The target is an ovomucoid-like protein from Galleriinae.

Target sequence: MDYKVLFLLALSVTCLSADETASSTCACPKIYAPVCASNGETYNSPCEFRCHAEEINLETGATIYIIRNGRCERE

Starting nanobody, numbered sequentially along the chain: QVQLVESGGGLVQAGGSLRLSCAASGSTVSDNQVGWYRQAPGKQRELVAAILIGGNTNYADSVKGRFTISRDNAKNTVYLQMNSLKPGDTAVYYCNLFEISDTSVDEYWGQGTQVTVSS

The two are predicted to dock like this:
């Protein structure tokens, strides 16, 4: 039996960089309930969406909204 | 059971005004995201206006300055005031509510109300 293949299939838990610029005044529970927003971003929970939406509105005047439950990339 | 009932549609001359109402039951408009969408024959459904929990609003570019979304928390109702109507505003208008919880976002739609703008 050939052992070479066993080494090459390790993968792929890509650690996703979370957006660390979110407001620290927003305490969100650690719950995975993703939402897809109108800016094309997936947020890990409705709380995270609301925090980021408030920050975006404050900084730019733009208002993002939920377009559906779940991830934008249809996992 | 969340239910959304739209009313206020009809036939109106170009330049006229209508006010649409979306009465909600089984959920609250103040604690959720509520929006108006429209769909004309042969076209995709598009956002017209949305109002978020905090009261911030978003409008499609084609309606900015003419349409206003608002809500009355005491009546649990969301309105779309439509002014300076154009024939291109002719569509079925749908109320949409996203009910937000810690574990999910649930999506609800009304049955729609027809708006017809004559030239």
């Amino acid at each position: 039996m050939d052992y070479k293949v066993l080494f090459l299939l390790a993968l792929s838990v890509t650690c996703l960089s979370a957006d660390e610029t979110a407001s620290s005044t927003c305490a969100c529970p650690k719950i995975y309930a993703p939402v897809c927003a109108s800016n094309g971003e997936t947020y890990n929970s409705p709380c995270e969406f609301r925090c980021h939406a408030e920050e975006i509105n404050l900084e730019t005047g733009a208002t993002i909204y939920i377009i559906r439950n779940g991830r934008c990339e249809r996992e | 059971q969340v239910q959304l009932v739209e009313s206020g549609g009809g036939l109106v001359q170009a330049g006229g005004s209508l006010r649409l109402s979306c009465a909600a039951s089984g959920s609250t408009v103040s604690d959720n995201q509520v929006g108006w969408y429209r769909q004309a024959p042969g076209k995709q459904r598009e956002l017209v206006a949305a109002i978020l929990i905090g009261g911030n609003t978003n409008y499609a570019d084609s309606v900015k300055g003419r349409f206003t979304i608002s809500r009355d928390n005491a009546k649990n109702t969301v309105y779309l005031q439509m002014n300076s109507l154009k024939p291109g505003d002719t569509a079925v208008y749908y109320c949409n509510l996203f009910e937000i919880s810690d574990t999910s976002v649930d999506e609800y739609w009304g049955q729609g109300t027809q708006v017809t703008v004559s030239s």

All structures and binding effects described here are predicted by computation, and none has been measured at the bench.

The first candidate combines F98E, D102M and S104M in the binder's CDR3. Phe98 lies against target Ile66, Ile67 and Arg68, while Asp102 only grazes target Ile31, and Ser104 target Ala33 and Pro46. The modelled interaction gets much weaker, and no reliable pose emerges. Putting a carboxylate against two isoleucines is a plausible cause, though the three substitutions cannot be separated. The starting design remains the parent.

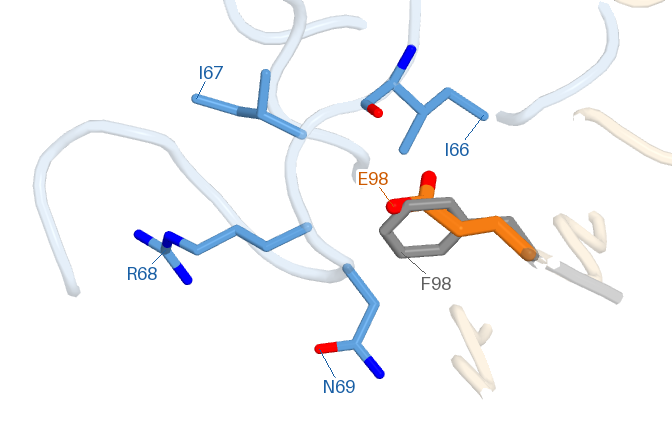
F98E laid onto the earlier design's pose, with the old side chain gray, the new one orange, and target Ile66, Ile67, Arg68 and Asn69 blue. Each close-up shows one of several predicted models, with close polar atoms joined by dashes; only those that persist from model to model count as bonds in the text.

D102S alone replaces the aspartate that brushes target Ile31. Predicted binding is essentially unchanged, and the parent is kept. Ser102 makes glancing contact with target Ile31 and Pro46, so neither side chain seems to contribute much.

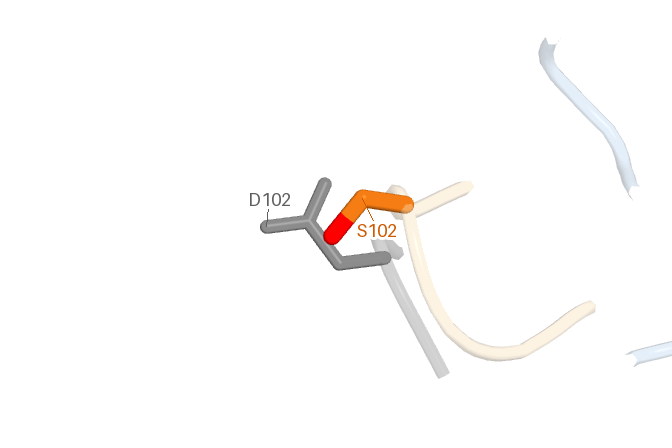
D102S, with the old binder laid onto the new pose.

F98Y adds a hydroxyl to the ring that rests on target Ile66, Ile67 and Arg68. This candidate is expected to be a weaker binder. Tyr98 keeps those neighbors and hydrogen-bonds to the Ile67 backbone, and binder Asp102 gains a salt bridge to target Arg50. The contacts do not explain the loss; perhaps stripping water from the hydroxyl costs more than its bond returns.

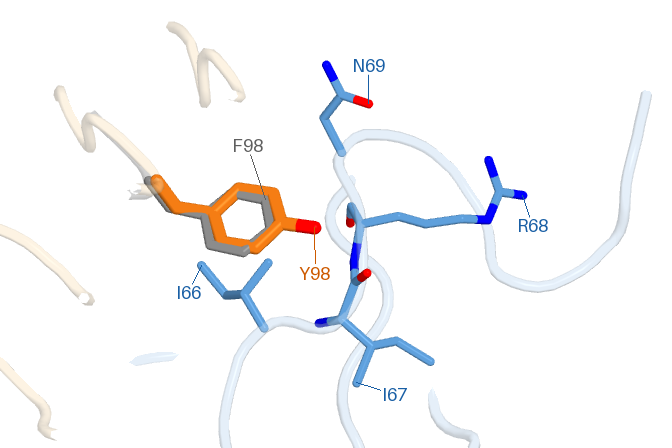
F98Y beside target Ile66, Ile67, Arg68 and Asn69.

In CDR2, L52F puts an aromatic ring in place of a leucine that sits against target Thr63. The substitution is computed to be strongly unfavorable. The binder can no longer be placed with confidence, possibly because a rigid ring does not fit the space the leucine occupies.

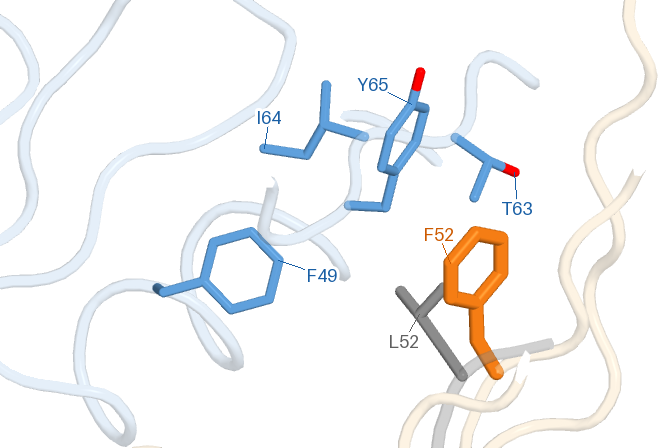
L52F with target Phe49, Thr63, Ile64 and Tyr65.

The next candidate carries L52Y, N58R and S104G. Leu52 touches target Thr63; Asn58 hydrogen-bonds to that residue's backbone and packs against it and target Tyr65; Ser104 skims target Ala33 and Pro46. A much weaker binder is expected, with no dependable pose. A ring at 52 is again a suspect, but losing the asparagine's bond or loosening CDR3 with glycine could also matter.

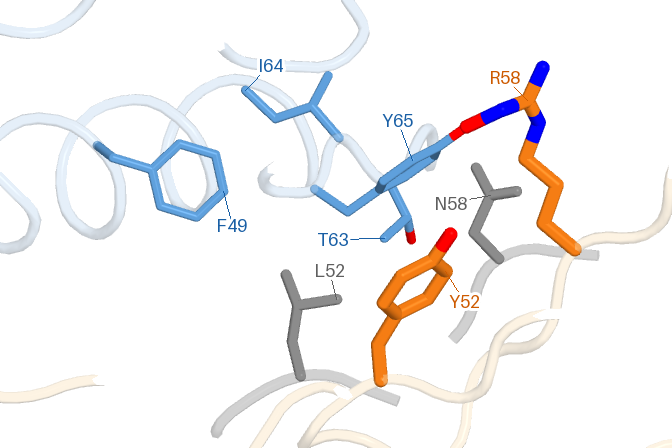
L52Y and N58R near target Phe49, Thr63, Ile64 and Tyr65.

F98M, I100T and D102N come together in CDR3. In the parent, Phe98 covers target Ile66 through Arg68, Ile100 rests on target Pro46 and Ile66, and Asp102 just reaches target Ile31. The modelled interaction gets weaker. Met98 only brushes Ile66 and Ile67, and Thr100 keeps Pro46 alone. Asn102 packs against target Cys47, with a backbone-to-backbone hydrogen bond, and also bonds to target Arg50, while binder Glu107 bonds to the target Asn69 backbone. Apparently these polar gains do not repay the lost hydrophobic packing.

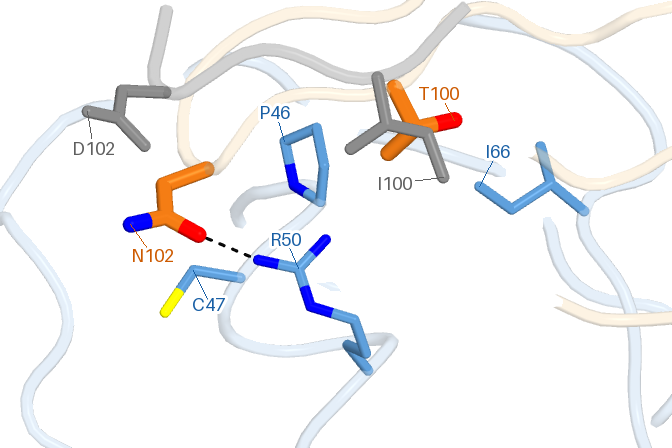
D102N and I100T, with the old binder laid onto the new pose, by target Pro46, Cys47, Arg50 and Ile66.

Another candidate joins T28N, N56R and N58G. Thr28 in CDR1 has no steady contact, Asn56 hydrogen-bonds to target Asn57 and leans on target Thr63, and Asn58 holds target Thr63 and Tyr65. The set is computed to be strongly unfavorable and yields no trustworthy pose. Removing both hydrogen-bonding asparagines seems a likelier cause than the change at 28, though none is isolated.

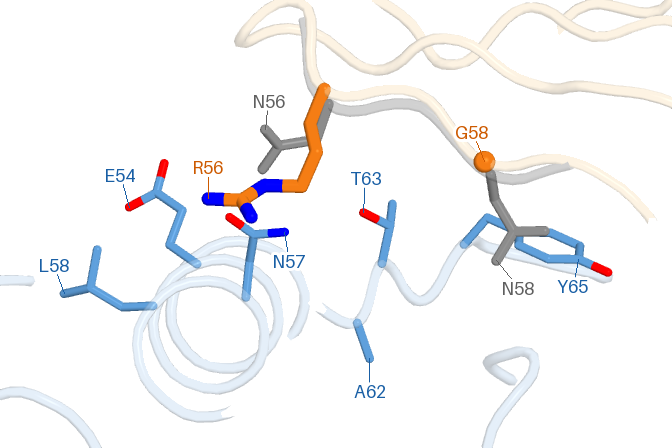
N56R and N58G laid onto the earlier design's pose, with target Glu54, Asn57, Leu58, Ala62, Thr63 and Tyr65.

T57S removes a methyl group from binder Thr57, whose backbone hydrogen-bonds to target Thr63. The result is expected to be a weaker binder. Ser57 has no steady contact, and neighboring Asn58 loses both its bond and its packing with Thr63. The branched threonine probably helps hold this stretch of backbone in position.

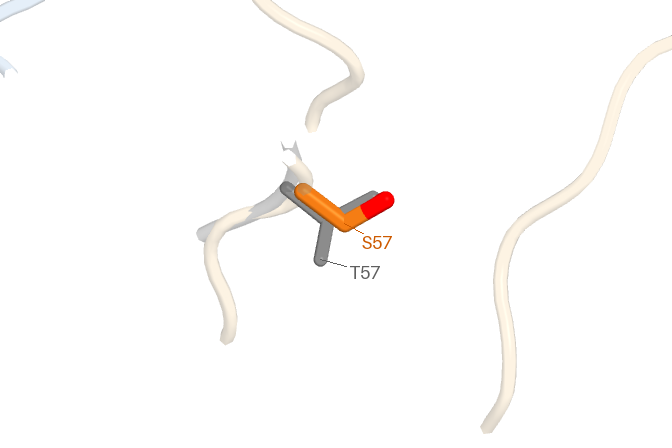
T57S, shown with the old binder laid onto the new pose.

F98W enlarges the aromatic side chain lying on target Ile66, Ile67 and Arg68. The modelled interaction gets stronger, and this candidate becomes the parent. Trp98 packs against target Ile66, Arg68 and Asn69 and hydrogen-bonds to the Ile66 backbone, while binder Val105 gains packing on Asn69. The indole likely suits this site by offering a broader flat surface, along with an NH that can meet a backbone carbonyl.

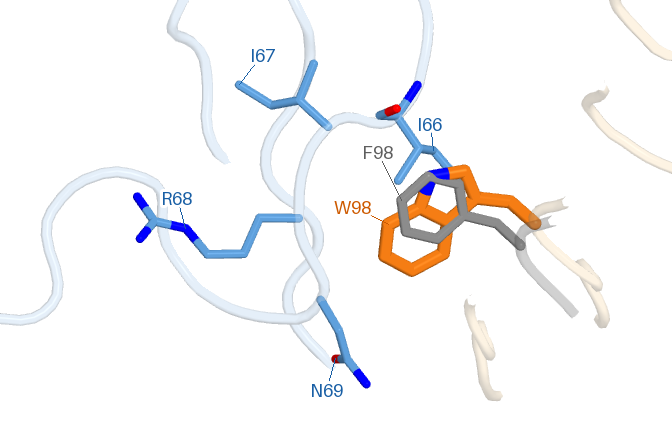
F98W against target Ile66, Ile67, Arg68 and Asn69.

I100K puts a lysine where, in this parent, Ile100 contacts target Arg50 and Ile66. It is computed to be strongly unfavorable, and no convincing pose is found. A positive charge would presumably be poorly accommodated between an arginine and a hydrophobic side chain.

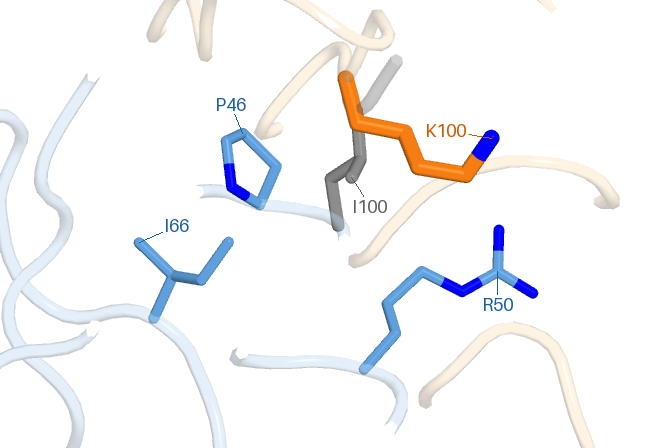
I100K with target Pro46, Arg50 and Ile66.

N56D swaps amide for carboxylate at the residue that bonds to target Asn57 and lies against target Thr63. Here the modelled interaction gets weaker. Asp56 scarcely reaches either partner. Since the shape is almost the same, the likely cause is the new charge or the loss of the amide's hydrogen-bond donor.

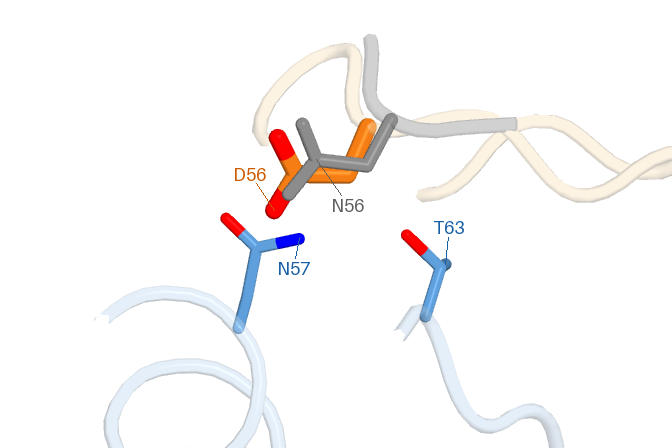
N56D beside target Asn57 and Thr63.

D31T, S101K and D102S alter the rim of the interface. Binder Asp31 has no steady contact, Ser101 grazes target Pro46, and Asp102 now lightly touches target Pro46, Cys47 and Arg50. This candidate is expected to be a stronger binder, and all three substitutions pass into the parent. Thr31 still has no steady partner, Lys101 brushes Pro46, and Ser102 brushes target Ile31 and Pro46. Elsewhere, binder Ile53 settles against Arg50, while Val105 loses its backbone bond to target Asn69. These contacts do not clearly explain the gain, and no single substitution can be credited.

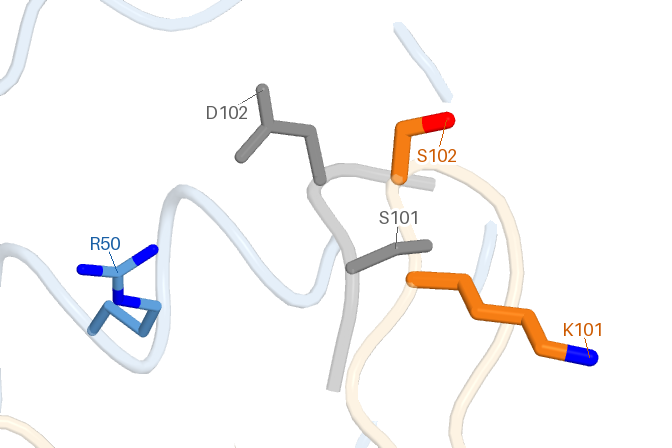
D102S and S101K near target Arg50.

S102L places a hydrophobic side chain where serine skims target Ile31 and Pro46. The modelled interaction stays about the same, so the parent keeps serine. Leu102 and its neighbor Thr103 both pack against Ile31, which suggests that extra contact at this edge is worth little.

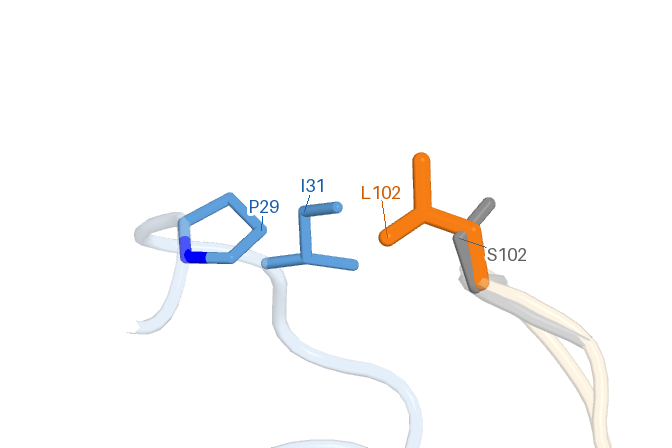
S102L with target Pro29 and Ile31.

W98H puts a smaller, more polar ring in place of the indole, which in this parent spans target Ile66, Ile67, Arg68 and Asn69. A much weaker binder is expected. His98 retains only Ile66. Histidine can also offer a ring NH, so breadth of nonpolar surface looks more important here than a donor.

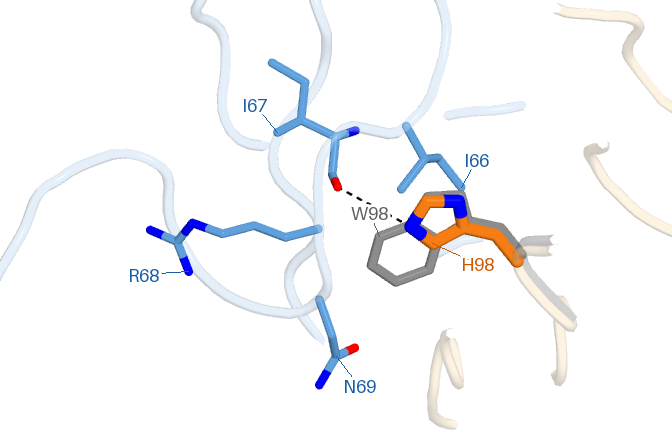
W98H beside target Ile66, Ile67, Arg68 and Asn69.

A50W introduces a large ring at binder Ala50, a CDR2 residue with no steady target contact. The modelled interaction gets much weaker. Trp50 does reach target Thr63, Ile64 and Tyr65, but binder Leu52 loses its packing on Thr63, and Thr57 and Asn58 lose their hydrogen bonds to it. The indole seems to wedge CDR2 away from its partner.

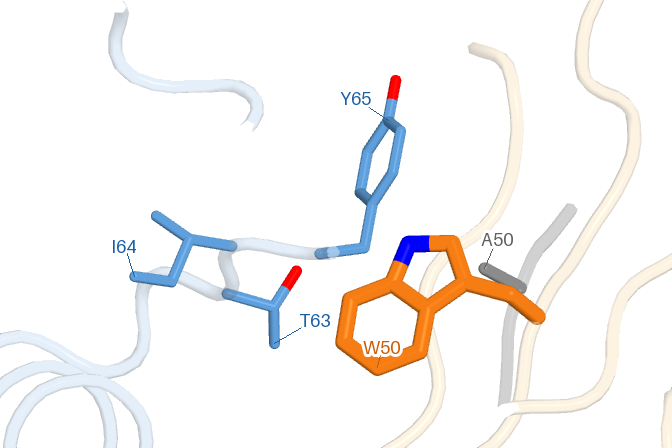
A50W with target Thr63, Ile64 and Tyr65.

With W98T, a short branched side chain replaces the ring covering target Ile66 through Asn69. This is computed to be strongly unfavorable, leaving the pose uncertain. Threonine is presumably far too small to span that stretch.

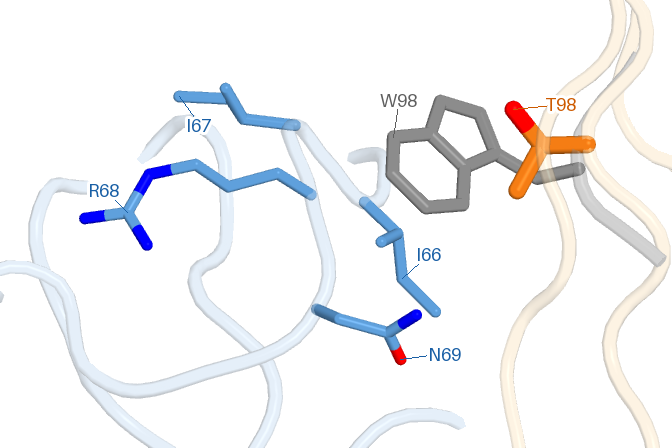
W98T near target Ile66, Ile67, Arg68 and Asn69.

W98F exchanges the same indole, lying along target Ile66 through Asn69, for the original phenylalanine. The candidate is expected to be a weaker binder. Phe98 holds Ile66, Ile67 and Arg68 but misses Asn69, which supports the idea that tryptophan's advantage lies in its reach.

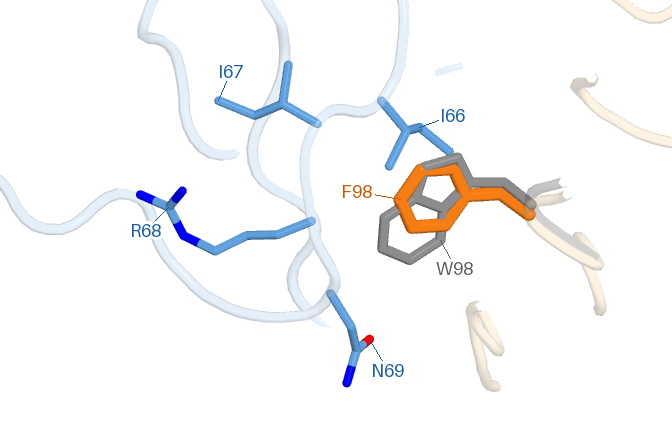
W98F against target Ile66, Ile67, Arg68 and Asn69.

N58Q adds a methylene to the side chain that bonds to the target Thr63 backbone and contacts Thr63 and Tyr65. The substitution is computed to be unfavorable. Gln58 keeps the packing but loses the hydrogen bond, probably because the longer chain carries the amide out of position.

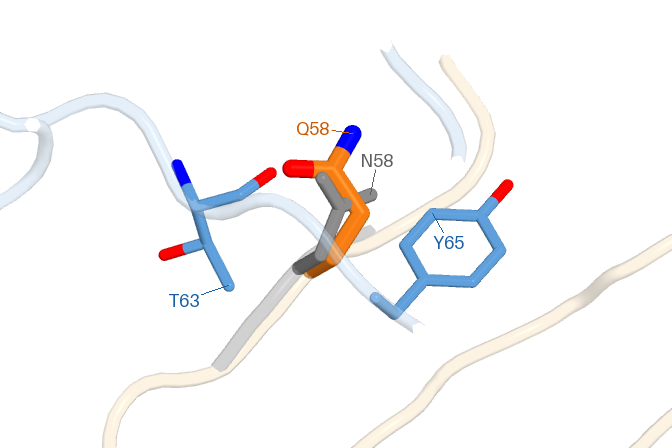
N58Q beside target Thr63 and Tyr65.

I53W enlarges binder Ile53, which rests on target Arg50. The modelled interaction gets stronger, and the substitution is kept. Trp53 lies across Phe49, Arg50, Ala53 and Glu54 of the target helix and hydrogen-bonds to Glu54. Arg50 also gains a bond from the binder's Thr31 backbone and packing from Ile100, although binder Asn56 slips off target Thr63. The helix face apparently has room for an indole, which can cover neighboring turns while leaving the CDR2 hydrogen bonds intact.

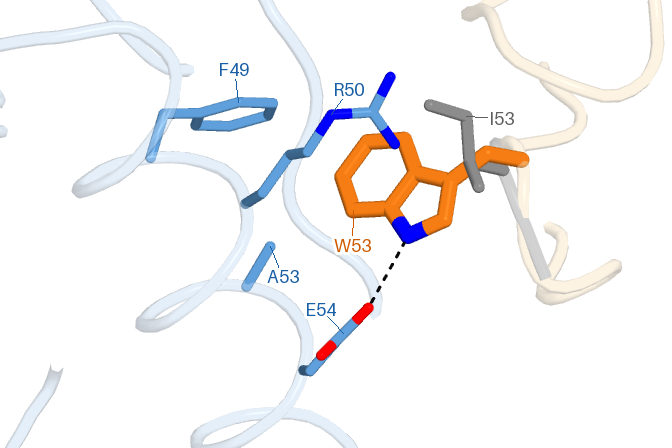
I53W with target Phe49, Arg50, Ala53 and Glu54.

That candidate is the best overall. It carries D31T, I53W, F98W, S101K and D102S, has a confidently predicted interface, and is expected to be a much stronger binder than the starting nanobody.

Final sequence: QVQLVESGGGLVQAGGSLRLSCAASGSTVSTNQVGWYRQAPGKQRELVAAILWGGNTNYADSVKGRFTISRDNAKNTVYLQMNSLKPGDTAVYYCNLWEIKSTSVDEYWGQGTQVTVSS

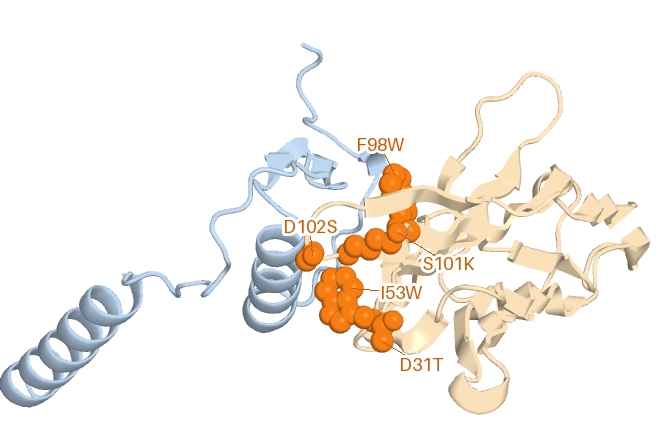
The whole final complex, with the target pale blue, the binder pale orange, and side chains that differ from the start as orange spheres.

For this target, the predictions favor broad aromatic side chains at two binder positions: Trp53 on the target helix from Phe49 to Glu54, and Trp98 along target Ile66 to Asn69. At 98, phenylalanine is second choice and preferable to tyrosine, while histidine and threonine fall far behind. Hydrophobic neighbors complete the patch, with binder Ile100 on target Arg50 and Ile66, and binder Val105 on target Val35, Pro46, Ile66 and Asn69. Binder Gln33 and Leu47 both contact target Tyr65, and Gln33 bonds to the Ile66 backbone, though these two, like Val105, are untested by substitution.

Around target Thr63, the predictions favor modest side chains with precise geometry: a small binder Ala50, an aliphatic Leu52, a branched Thr57, and the short amides of Asn56 and Asn58, which bond to target Asn57 and the Thr63 backbone respectively. They argue against rings at binder positions 50 and 52, lysine at 100, and even conservative swaps at 56, 57 and 58. The rim appears more forgiving: binder position 102 accepts aspartate, serine or leucine, and Thr31, Lys101 and Ser102 are favored as a group. New contacts are most promising where they leave the existing hydrophobic packing and CDR2 hydrogen bonds in place.